Researcher: An arginine flanked by a proline and a phenylalanine marks a largely hydrophobic site on our target, a bacterial NADPH-dependent FMN reductase-like domain-containing protein.

The target sequence, possibly a single domain, is: MNDTDSTSTSVVILSCSLNPTSRSHKLGVAAAAFLSARGVPVEVVDLADYNLPMCGGVESFDHPSVKALKAVIDRAAAILVAAPVYNYDLNAAAKNAMELTGASWKEKPVGFLCAAGGQASYMSPIGFANSLMFDFRCYIVPRFVYSTRDDFTEAGEPGPQITERVEQLVTTTLNLARALAWVREQPGT

The starting minibinder is: RDIRRLFELFEAQIERAKRLGFSPRFLAQLYLEVAEDAAEQFPGDPEAEEAIARMRQRARELQ

The two are predicted to dock like this:
């Protein structure tokens, strides 16, 4: 597979925490830095800046912030969801963003960058991943980055071990996106 | 326990990629990545060890 393809292998990172001191946001920033260093187009979307309405009918889908978010997701080849884990699931803002923009996710690779308070929640993205798979036929990247407070330095930055796991996730996500582009170009049955 | 559901989800993704015509080499890589991550996340867990062995076997069959 040719990795020098300059066509739109771009990545969107959805930073889903509404908390300005979010650890999951820092995982998203680390992923963006890794992508940028390799010349991959990346857009970081901070949901705290989007002021999305709560999904609640046709009028919510017409909101300018929803249209803007749809456009960003539409042009991306792959999606990284950076989110806190609350109540054995991703946060409500992540779910709301998916509900408002769902069609834009269709058939795209999705990887997870999660931050939680404790170690027992590694499997928390499963419900969200199932929704993406069943409703939008997304390709779930078959590893999750799951972090706890111990994975961050005293200054609150990602430590070397979790940084390596972020880089592994990003690499797998890119490989999946490129493989999908290649498959779609093949004369097919 | 959700470990079984996790591996079922990942296996379903790889099976879907196979039906779409992904190369055997890429499919094997995906199985090995599932196994690697599981070994890191669930050290010593018997249910995880069973799934890891299965993923490694499927990767070998594709190579």
């Amino acid at each position: 597979m040719n990795d020098t393809d300059s066509t739109s292998t771009s990545v969107v990172i959805l930073s889903c925490s509404l908390n300005p001191t979010s650890r999951s946001h820092k995982l998203g920033v680390a992923a963006a830095a890794f992508l940028s260093a390799r010349g991959v187009p990346v857009e970081v979307v901070d949901l705290a800046d989007y002021n999305l309405p709560m999904c609640g009918g046709v009028e919510s889908f017409d909101h300018p912030s929803v249209k803007a978010l749809k456009a960003v997701i539409d042009r991306a080849a792959a999606i990284l969801v950076a989110a806190p884990v609350y109540n054995y699931d991703l946060n409500a803002a992540a779910k709301n963003a998916m509900e408002l923009t769902g069609a834009s996710w269709k058939e795209k690779p999705v990887g997870f960058l999660c931050a939680a308070g404790g170690q027992a929640s590694y499997m928390s993205p499963i419900g969200f991943a199932n929704s993406l798979m069943f409703d939008f036929r997304c390709y779930i990247v078959p590893r999750f980055v799951y972090s706890t407070r111990d994975d961050f330095t005293e200054a609150g930055e990602p430590g070397p071990q979790i940084t390596e796991r972020v880089e592994q996730l990003v690499t797998t996500t890119l490989n999946l996106a490129r493989a999908l582009a290649w498959v779609r170009e093949q004369p097919g049955t | 326990r959700d470990i079984r559901r996790l591996f079922e989800l990942f296996e379903a993704q790889i099976e879907r990629a196979k039906r779409l015509g992904f190369s055997p080499r890429f499919l094997a890589q995906l199985y090995l990545e599932v196994a690697e991550d599981a070994a890191e996340q669930f050290p010593g867990d018997p249910e995880a060890e069973e799934a890891i062995a299965r993923m490694r076997q499927r990767a070998r069959e594709l190579q």

Modeller: Every structure and binding outcome here comes from prediction, with nothing measured. The binder meets the site with two helices. It has 63 residues, so any higher residue number belongs to the target.

Researcher: In the binder's second helix, Glu33 hydrogen-bonds to target Thr172, while loop residue Phe42 rests on Tyr122 and Met123. Is predicted binding lower or higher after Glu33Arg+Phe42Arg?

Modeller: Neither; it is essentially the same, so the start remains the parent sequence, our best design so far. Arg33 lies against Pro142, near the like charge of Arg143, and Arg42 keeps only Tyr122. Their separate effects are unknown.

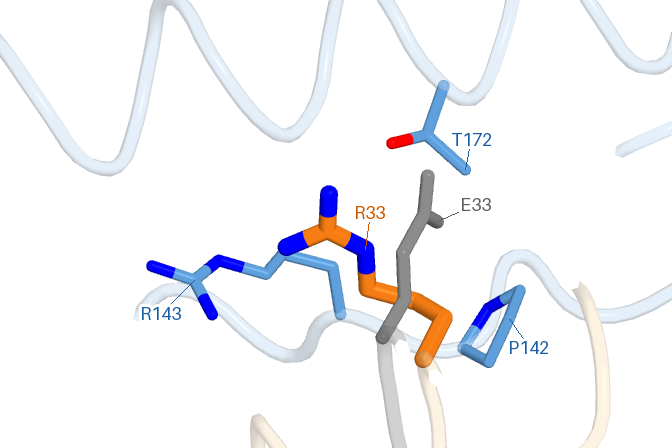
Glu33Arg, with the old side chain gray, the new one orange, and target Pro142, Arg143 and Thr172 blue. Only one of the repeated predictions is pictured each time, with dashes for its possible hydrogen bonds; the text goes by what most predictions agree on, which may be fewer bonds.

Researcher: Does Phe42Leu, replacing that same ring against Tyr122 and Met123, give a variant expected to bind less or more avidly?

Modeller: More avidly in the prediction, and it becomes the parent sequence. Leu42 keeps Tyr122 and releases Met123. Elsewhere, binder Leu9 gains Asn130, Phe10 gains Ile140, and Leu20 trades Tyr139 for Val183. A smaller hydrophobic side chain may let the helices settle better.

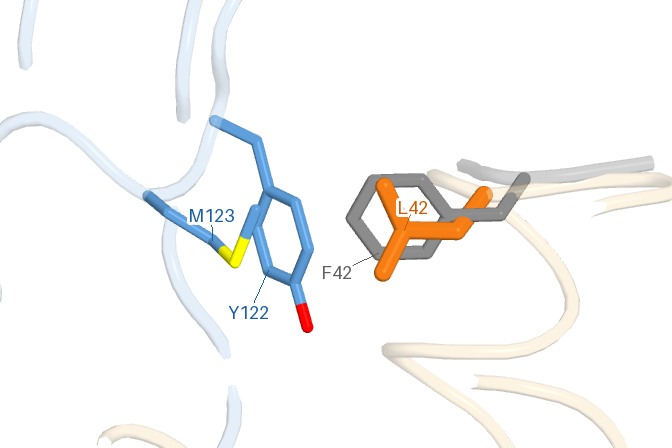
Phe42Leu beside target Tyr122 and Met123.

Researcher: Leu6, in the first helix, nestles among target Tyr122, Met123, Ile126 and Phe144. Glu33 now forms a salt bridge with Arg143. What happens if we go with Leu6Asn+Glu33Phe?

Modeller: Predicted binding gets much weaker. The binder cannot be placed reliably, so there are no new contacts to interpret. Losing hydrophobic packing and a charge pair could both matter.

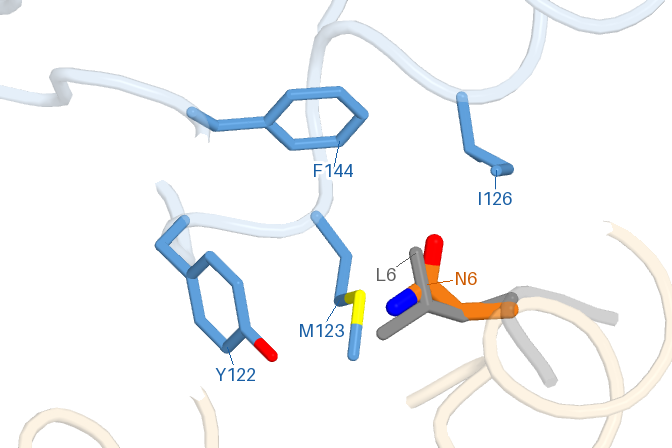
Leu6Asn with target Tyr122, Met123, Ile126 and Phe144.

Researcher: Arg16, in the first helix, hydrogen-bonds to target Tyr139 and the backbone of Arg137 and Cys138. Explain what Arg16Lys does.

Modeller: It impairs modelled binding. Lysine keeps both backbone bonds but loses the hydrogen bond to Tyr139 and the packing against Arg137. Arginine's broad guanidinium group seems to supply something that charge alone cannot.

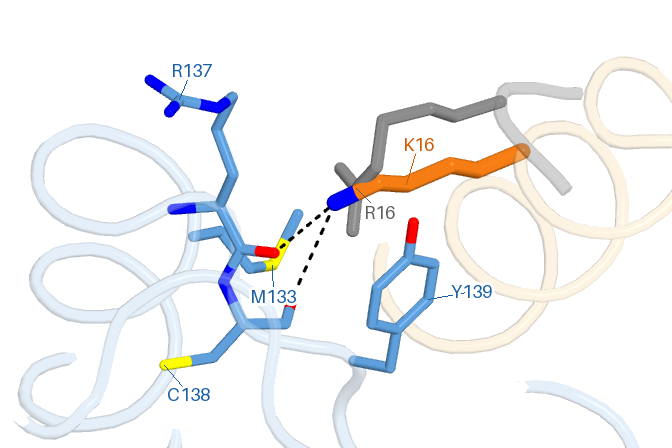
Arg16Lys near target Met133, Arg137, Cys138 and Tyr139.

Researcher: Ile3, early in the first helix, touches target Met123. Is binding lost with Ile3Val?

Modeller: No, it is predicted to be preserved. Valine still reaches Met123, so the extra carbon appears dispensable. With no gain, the parent sequence keeps Ile3.

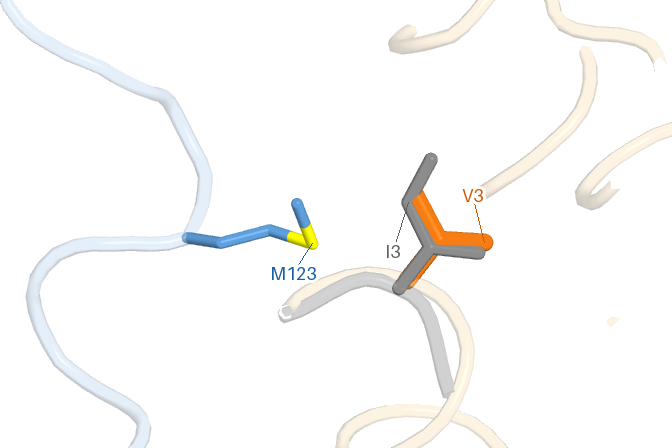
Ile3Val beside target Met123.

Researcher: Gln41, in the second helix, lies against target Tyr122 and Arg165, and Arg16 holds the loop around Tyr139. Is binding lower or higher after Arg16Lys+Gln41Asn?

Modeller: Lower, as computed. Lys16 retains only its hydrogen bond to the Arg137 backbone and its packing against Tyr139, while Asn41 touches just Tyr122. Arg16Lys is unfavorable alone, so it may account for the decline.

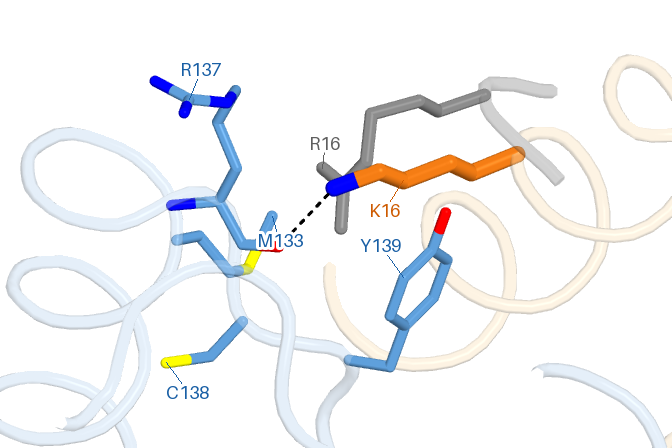
Arg16Lys in the double variant, with target Met133, Arg137, Cys138 and Tyr139.

Researcher: Ala17, in the first helix, only grazes target Tyr139. Does Ala17Leu+Gln41Asn, which also shortens the side chain against Tyr122 and Arg165, bind less or more avidly than the parent sequence?

Modeller: More avidly, by prediction, and both mutations are carried forward. Leu17 presses against Tyr139, and Asn41 hydrogen-bonds to Arg165 while keeping Tyr122. Better hydrophobic filling, the new bond, or both could be responsible.

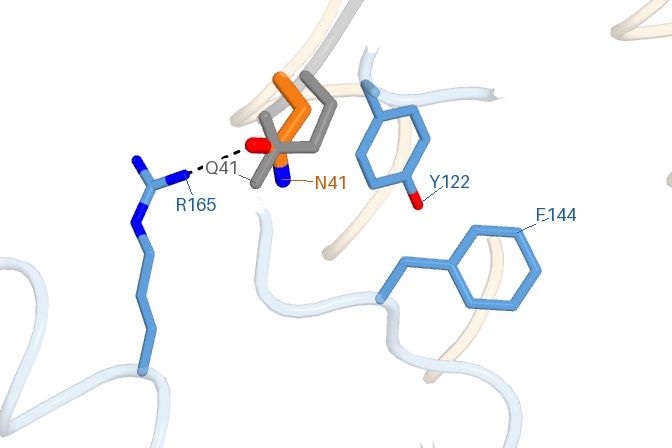
Gln41Asn among target Tyr122, Phe144 and Arg165.

Researcher: Gln13, in the first helix, touches target Met133, Tyr139 and Ile140, and bonds to the Ile140 backbone. What happens with Gln13Asn?

Modeller: Nothing really; computed binding is roughly unchanged, and Gln13 stays. The shorter amide gives up Met133 but keeps the backbone bond, which may be the more important contact.

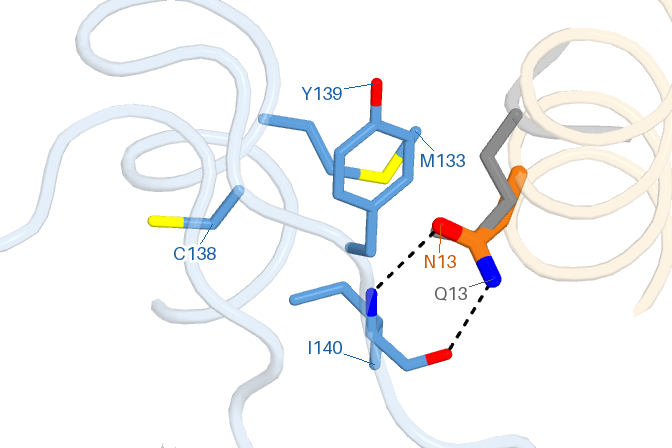
Gln13Asn with target Met133, Cys138, Tyr139 and Ile140.

Researcher: Asp37, in the second helix, forms a salt bridge with target Arg143 and hydrogen-bonds to Tyr122 and the Phe144 backbone. Explain what Asp37Leu does.

Modeller: It severely impairs predicted binding. Leucine touches Arg143 and Phe144, but its side chain has no charge and accepts no hydrogen bonds. Packing apparently cannot replace that polar network.

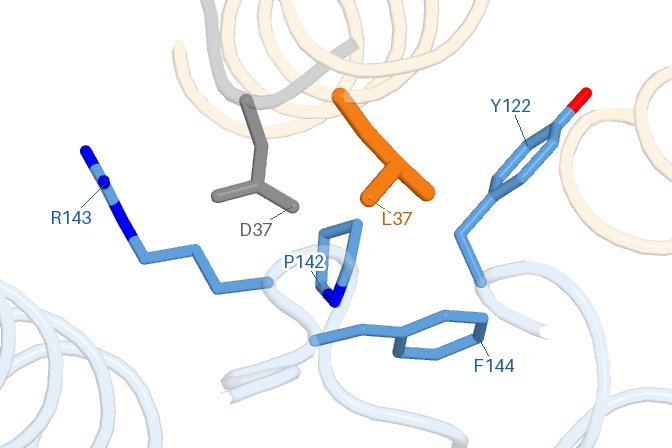
Asp37Leu with target Tyr122, Pro142, Arg143 and Phe144.

Researcher: Binder Arg16 currently bonds to target Tyr139 and the Arg137 backbone. Is binding lost with Arg16Gln?

Modeller: Yes, modelled binding declines. Glutamine only brushes Tyr139 and makes neither bond. Removing a positive charge beside Arg137 might relieve repulsion, but the lost reach and bonding seem to count for more.

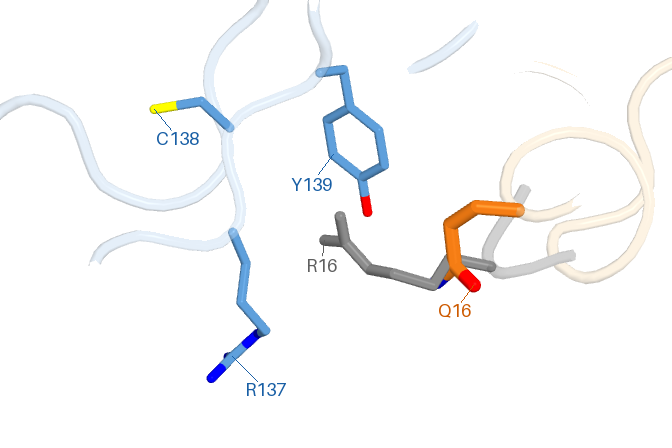
Arg16Gln near target Arg137, Cys138 and Tyr139.

Researcher: Binder Glu33 touches target Pro142, pairs with Arg143 and hydrogen-bonds to Thr172. Is binding lower or higher after Glu33His?

Modeller: Far lower in the prediction. Histidine rests against Arg143 with neither polar interaction. Their loss probably contributes, but it is an incomplete explanation, since arginine is tolerated here in Glu33Arg+Phe42Arg on the starting sequence.

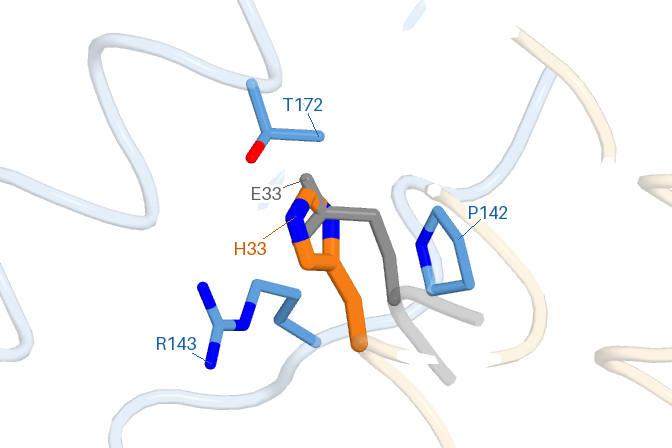
Glu33His beside target Pro142, Arg143 and Thr172.

Researcher: Asp2, in the first helix, touches target Met123, and Asp37 links Tyr122, Arg143 and Phe144. Does the Asp2Glu+Asp37Asn variant bind less or more avidly?

Modeller: It is expected to bind less avidly. Glu2 only skims Met123 and Ile126. Asn37 keeps both hydrogen bonds but loses the salt bridge. That fits a milder decline than with leucine and suggests the charge matters, although Asp2Glu may share the cost.

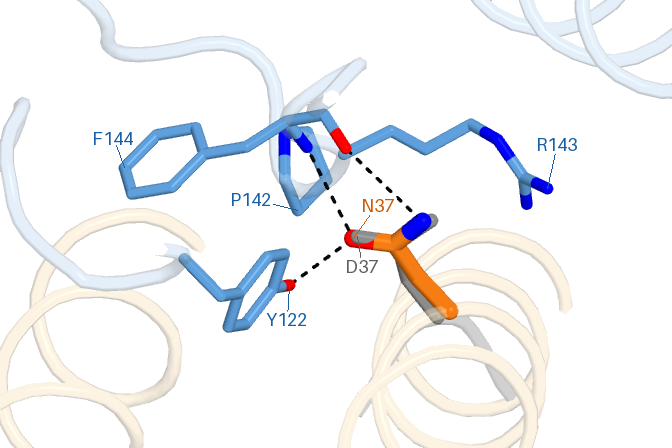
Asp37Asn with target Tyr122, Pro142, Arg143 and Phe144.

Researcher: Binder Leu17 sits against target Tyr139. What happens if we go with Leu17Tyr?

Modeller: Computed binding gets much weaker. Tyrosine keeps Tyr139 and adds Leu176 and a bond to the Ile140 backbone, so its own contacts don't explain the drop. Its bulk may shift the binder, since Leu9 loses Asn130 and Asn41 loses its bond to Arg165.

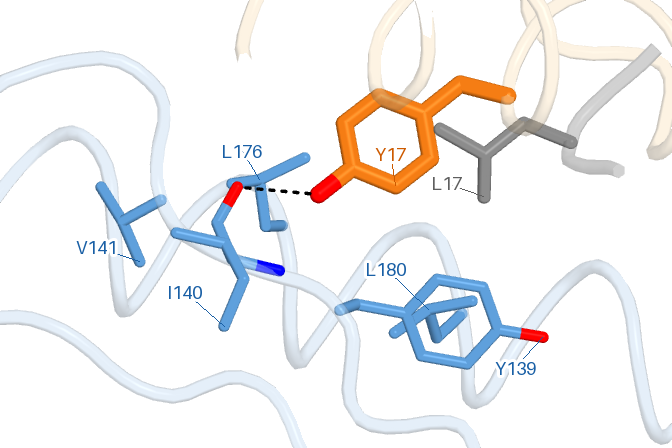
Leu17Tyr among target Tyr139, Ile140, Val141, Leu176 and Leu180.

Researcher: Binder Leu6 now contacts target Met123, Ile126 and Phe144. Explain what Leu6His does.

Modeller: It enhances predicted binding and joins the parent sequence. Histidine touches the same three residues, so the contacts offer no clear reason. Its flat ring may simply fit this patch better.

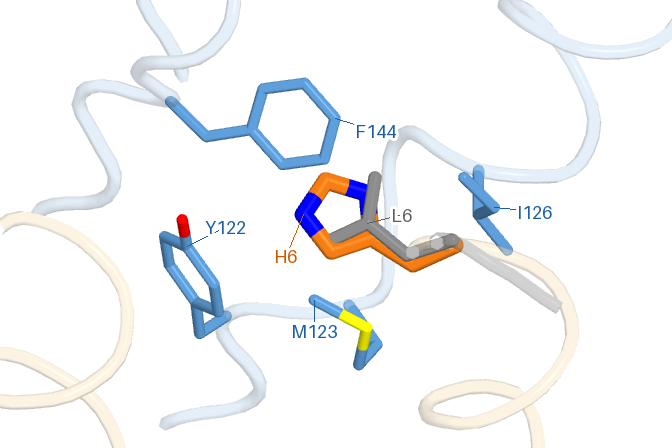
Leu6His with target Tyr122, Met123, Ile126 and Phe144.

Researcher: Binder Gln13 bonds to the target's Ile140 backbone, and Glu33 to Arg143 and Thr172. Is binding lost with Gln13Ala+Glu33Leu?

Modeller: Yes, modelled binding declines sharply. Ala13 hardly reaches Ile140, and Leu33 merely leans on Thr172. Each helix loses a polar attachment, a likely cause, though the damage cannot be divided between the mutations.

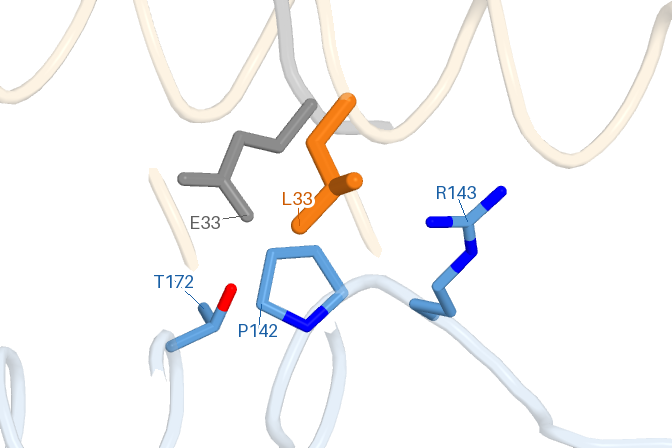
Glu33Leu beside target Pro142, Arg143 and Thr172.

Researcher: Arg5, in the first helix, makes glancing contact with target Ile126 and Asn130. Is binding lower or higher after Arg5Leu?

Modeller: Neither; the prediction is essentially the same, and Arg5 stays. Leucine sits more closely against Ile126, but this seemingly peripheral contact brings no evident benefit.

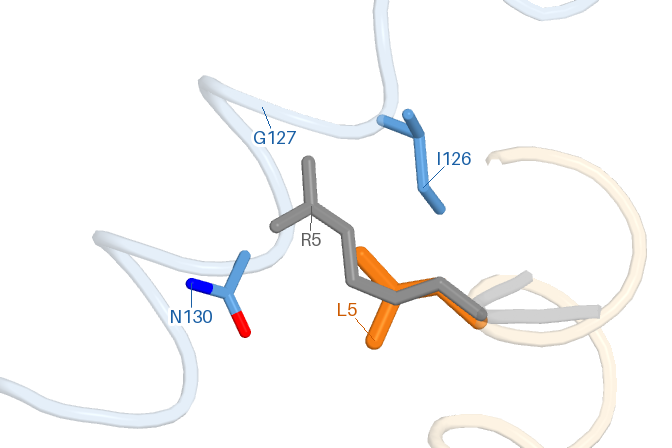
Arg5Leu near target Ile126, Gly127 and Asn130.

Researcher: Phe26, in the second helix, covers Asn175, Leu176 and Ala179 on a target helix, while Glu33 holds Arg143 and Thr172. Does Phe26Met+Glu33Gly bind less or more avidly?

Modeller: Less avidly, as modelled. Met26 only brushes Asn175, Gly33 scarcely meets Pro142 and Arg143, and binder Asp37 loses its salt bridge too. Reduced packing, lost polar contacts and glycine's poor helix propensity could all contribute.

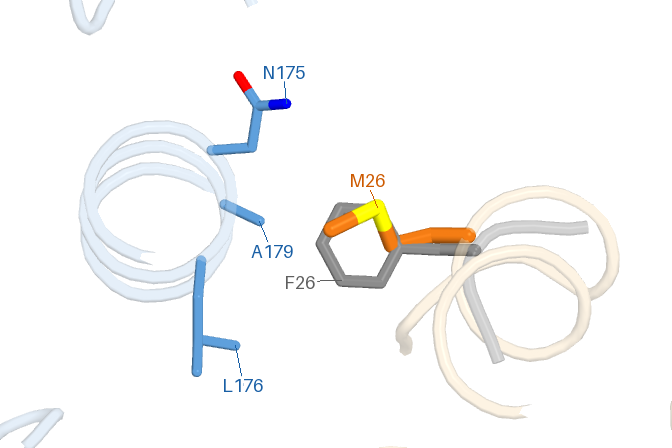
Phe26Met with target Asn175, Leu176 and Ala179.

Researcher: Which design comes out best overall?

Modeller: The one carrying Leu6His+Ala17Leu+Gln41Asn+Phe42Leu, which is predicted to bind far better than the start, with a confidently modelled interface.

Its sequence is: RDIRRHFELFEAQIERLKRLGFSPRFLAQLYLEVAEDAAENLPGDPEAEEAIARMRQRARELQ

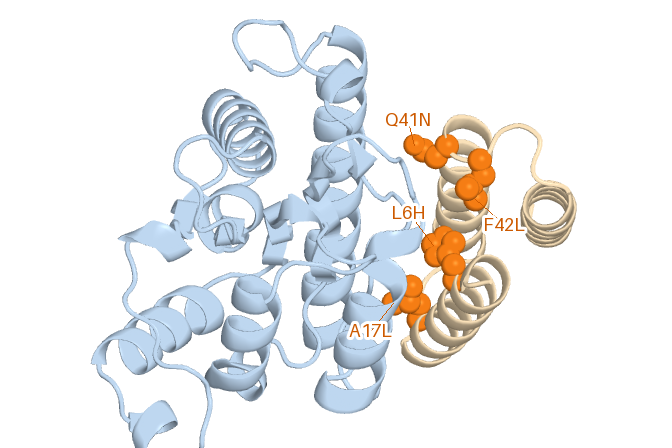
The final complex, with the target pale blue, the binder pale orange, and side chains that differ from the start as orange spheres.

Researcher: What does this target want from a binder?

Modeller: The predictions favor polar anchors along the target loop from Arg137 to Phe144. On the binder, that means arginine at 16, an amide at 13 to bond to the backbone, aspartate at 37 and probably glutamate at 33 to pair with target Arg143.

Around these, they favor moderately sized side chains: His6 against target Met123, Ile126 and Phe144, Leu42 against Tyr122, and, taken together, Leu17 against Tyr139 and Asn41 bonded to Arg165. Binder Leu9, Phe10, Phe22 and Phe26 supply further hydrophobic cover, though none is tested alone. Positions 3 and 5 tolerate the substitutions tried.

The predictions disfavor shortening Arg16, removing the acid at 37, placing histidine at 33 or enlarging Leu17 to tyrosine. Every variant that swaps the acid at 33 or 37 for a hydrophobic residue is computed to bind far worse, so even at this largely hydrophobic site, preserving the polar contacts appears to come before adding packing.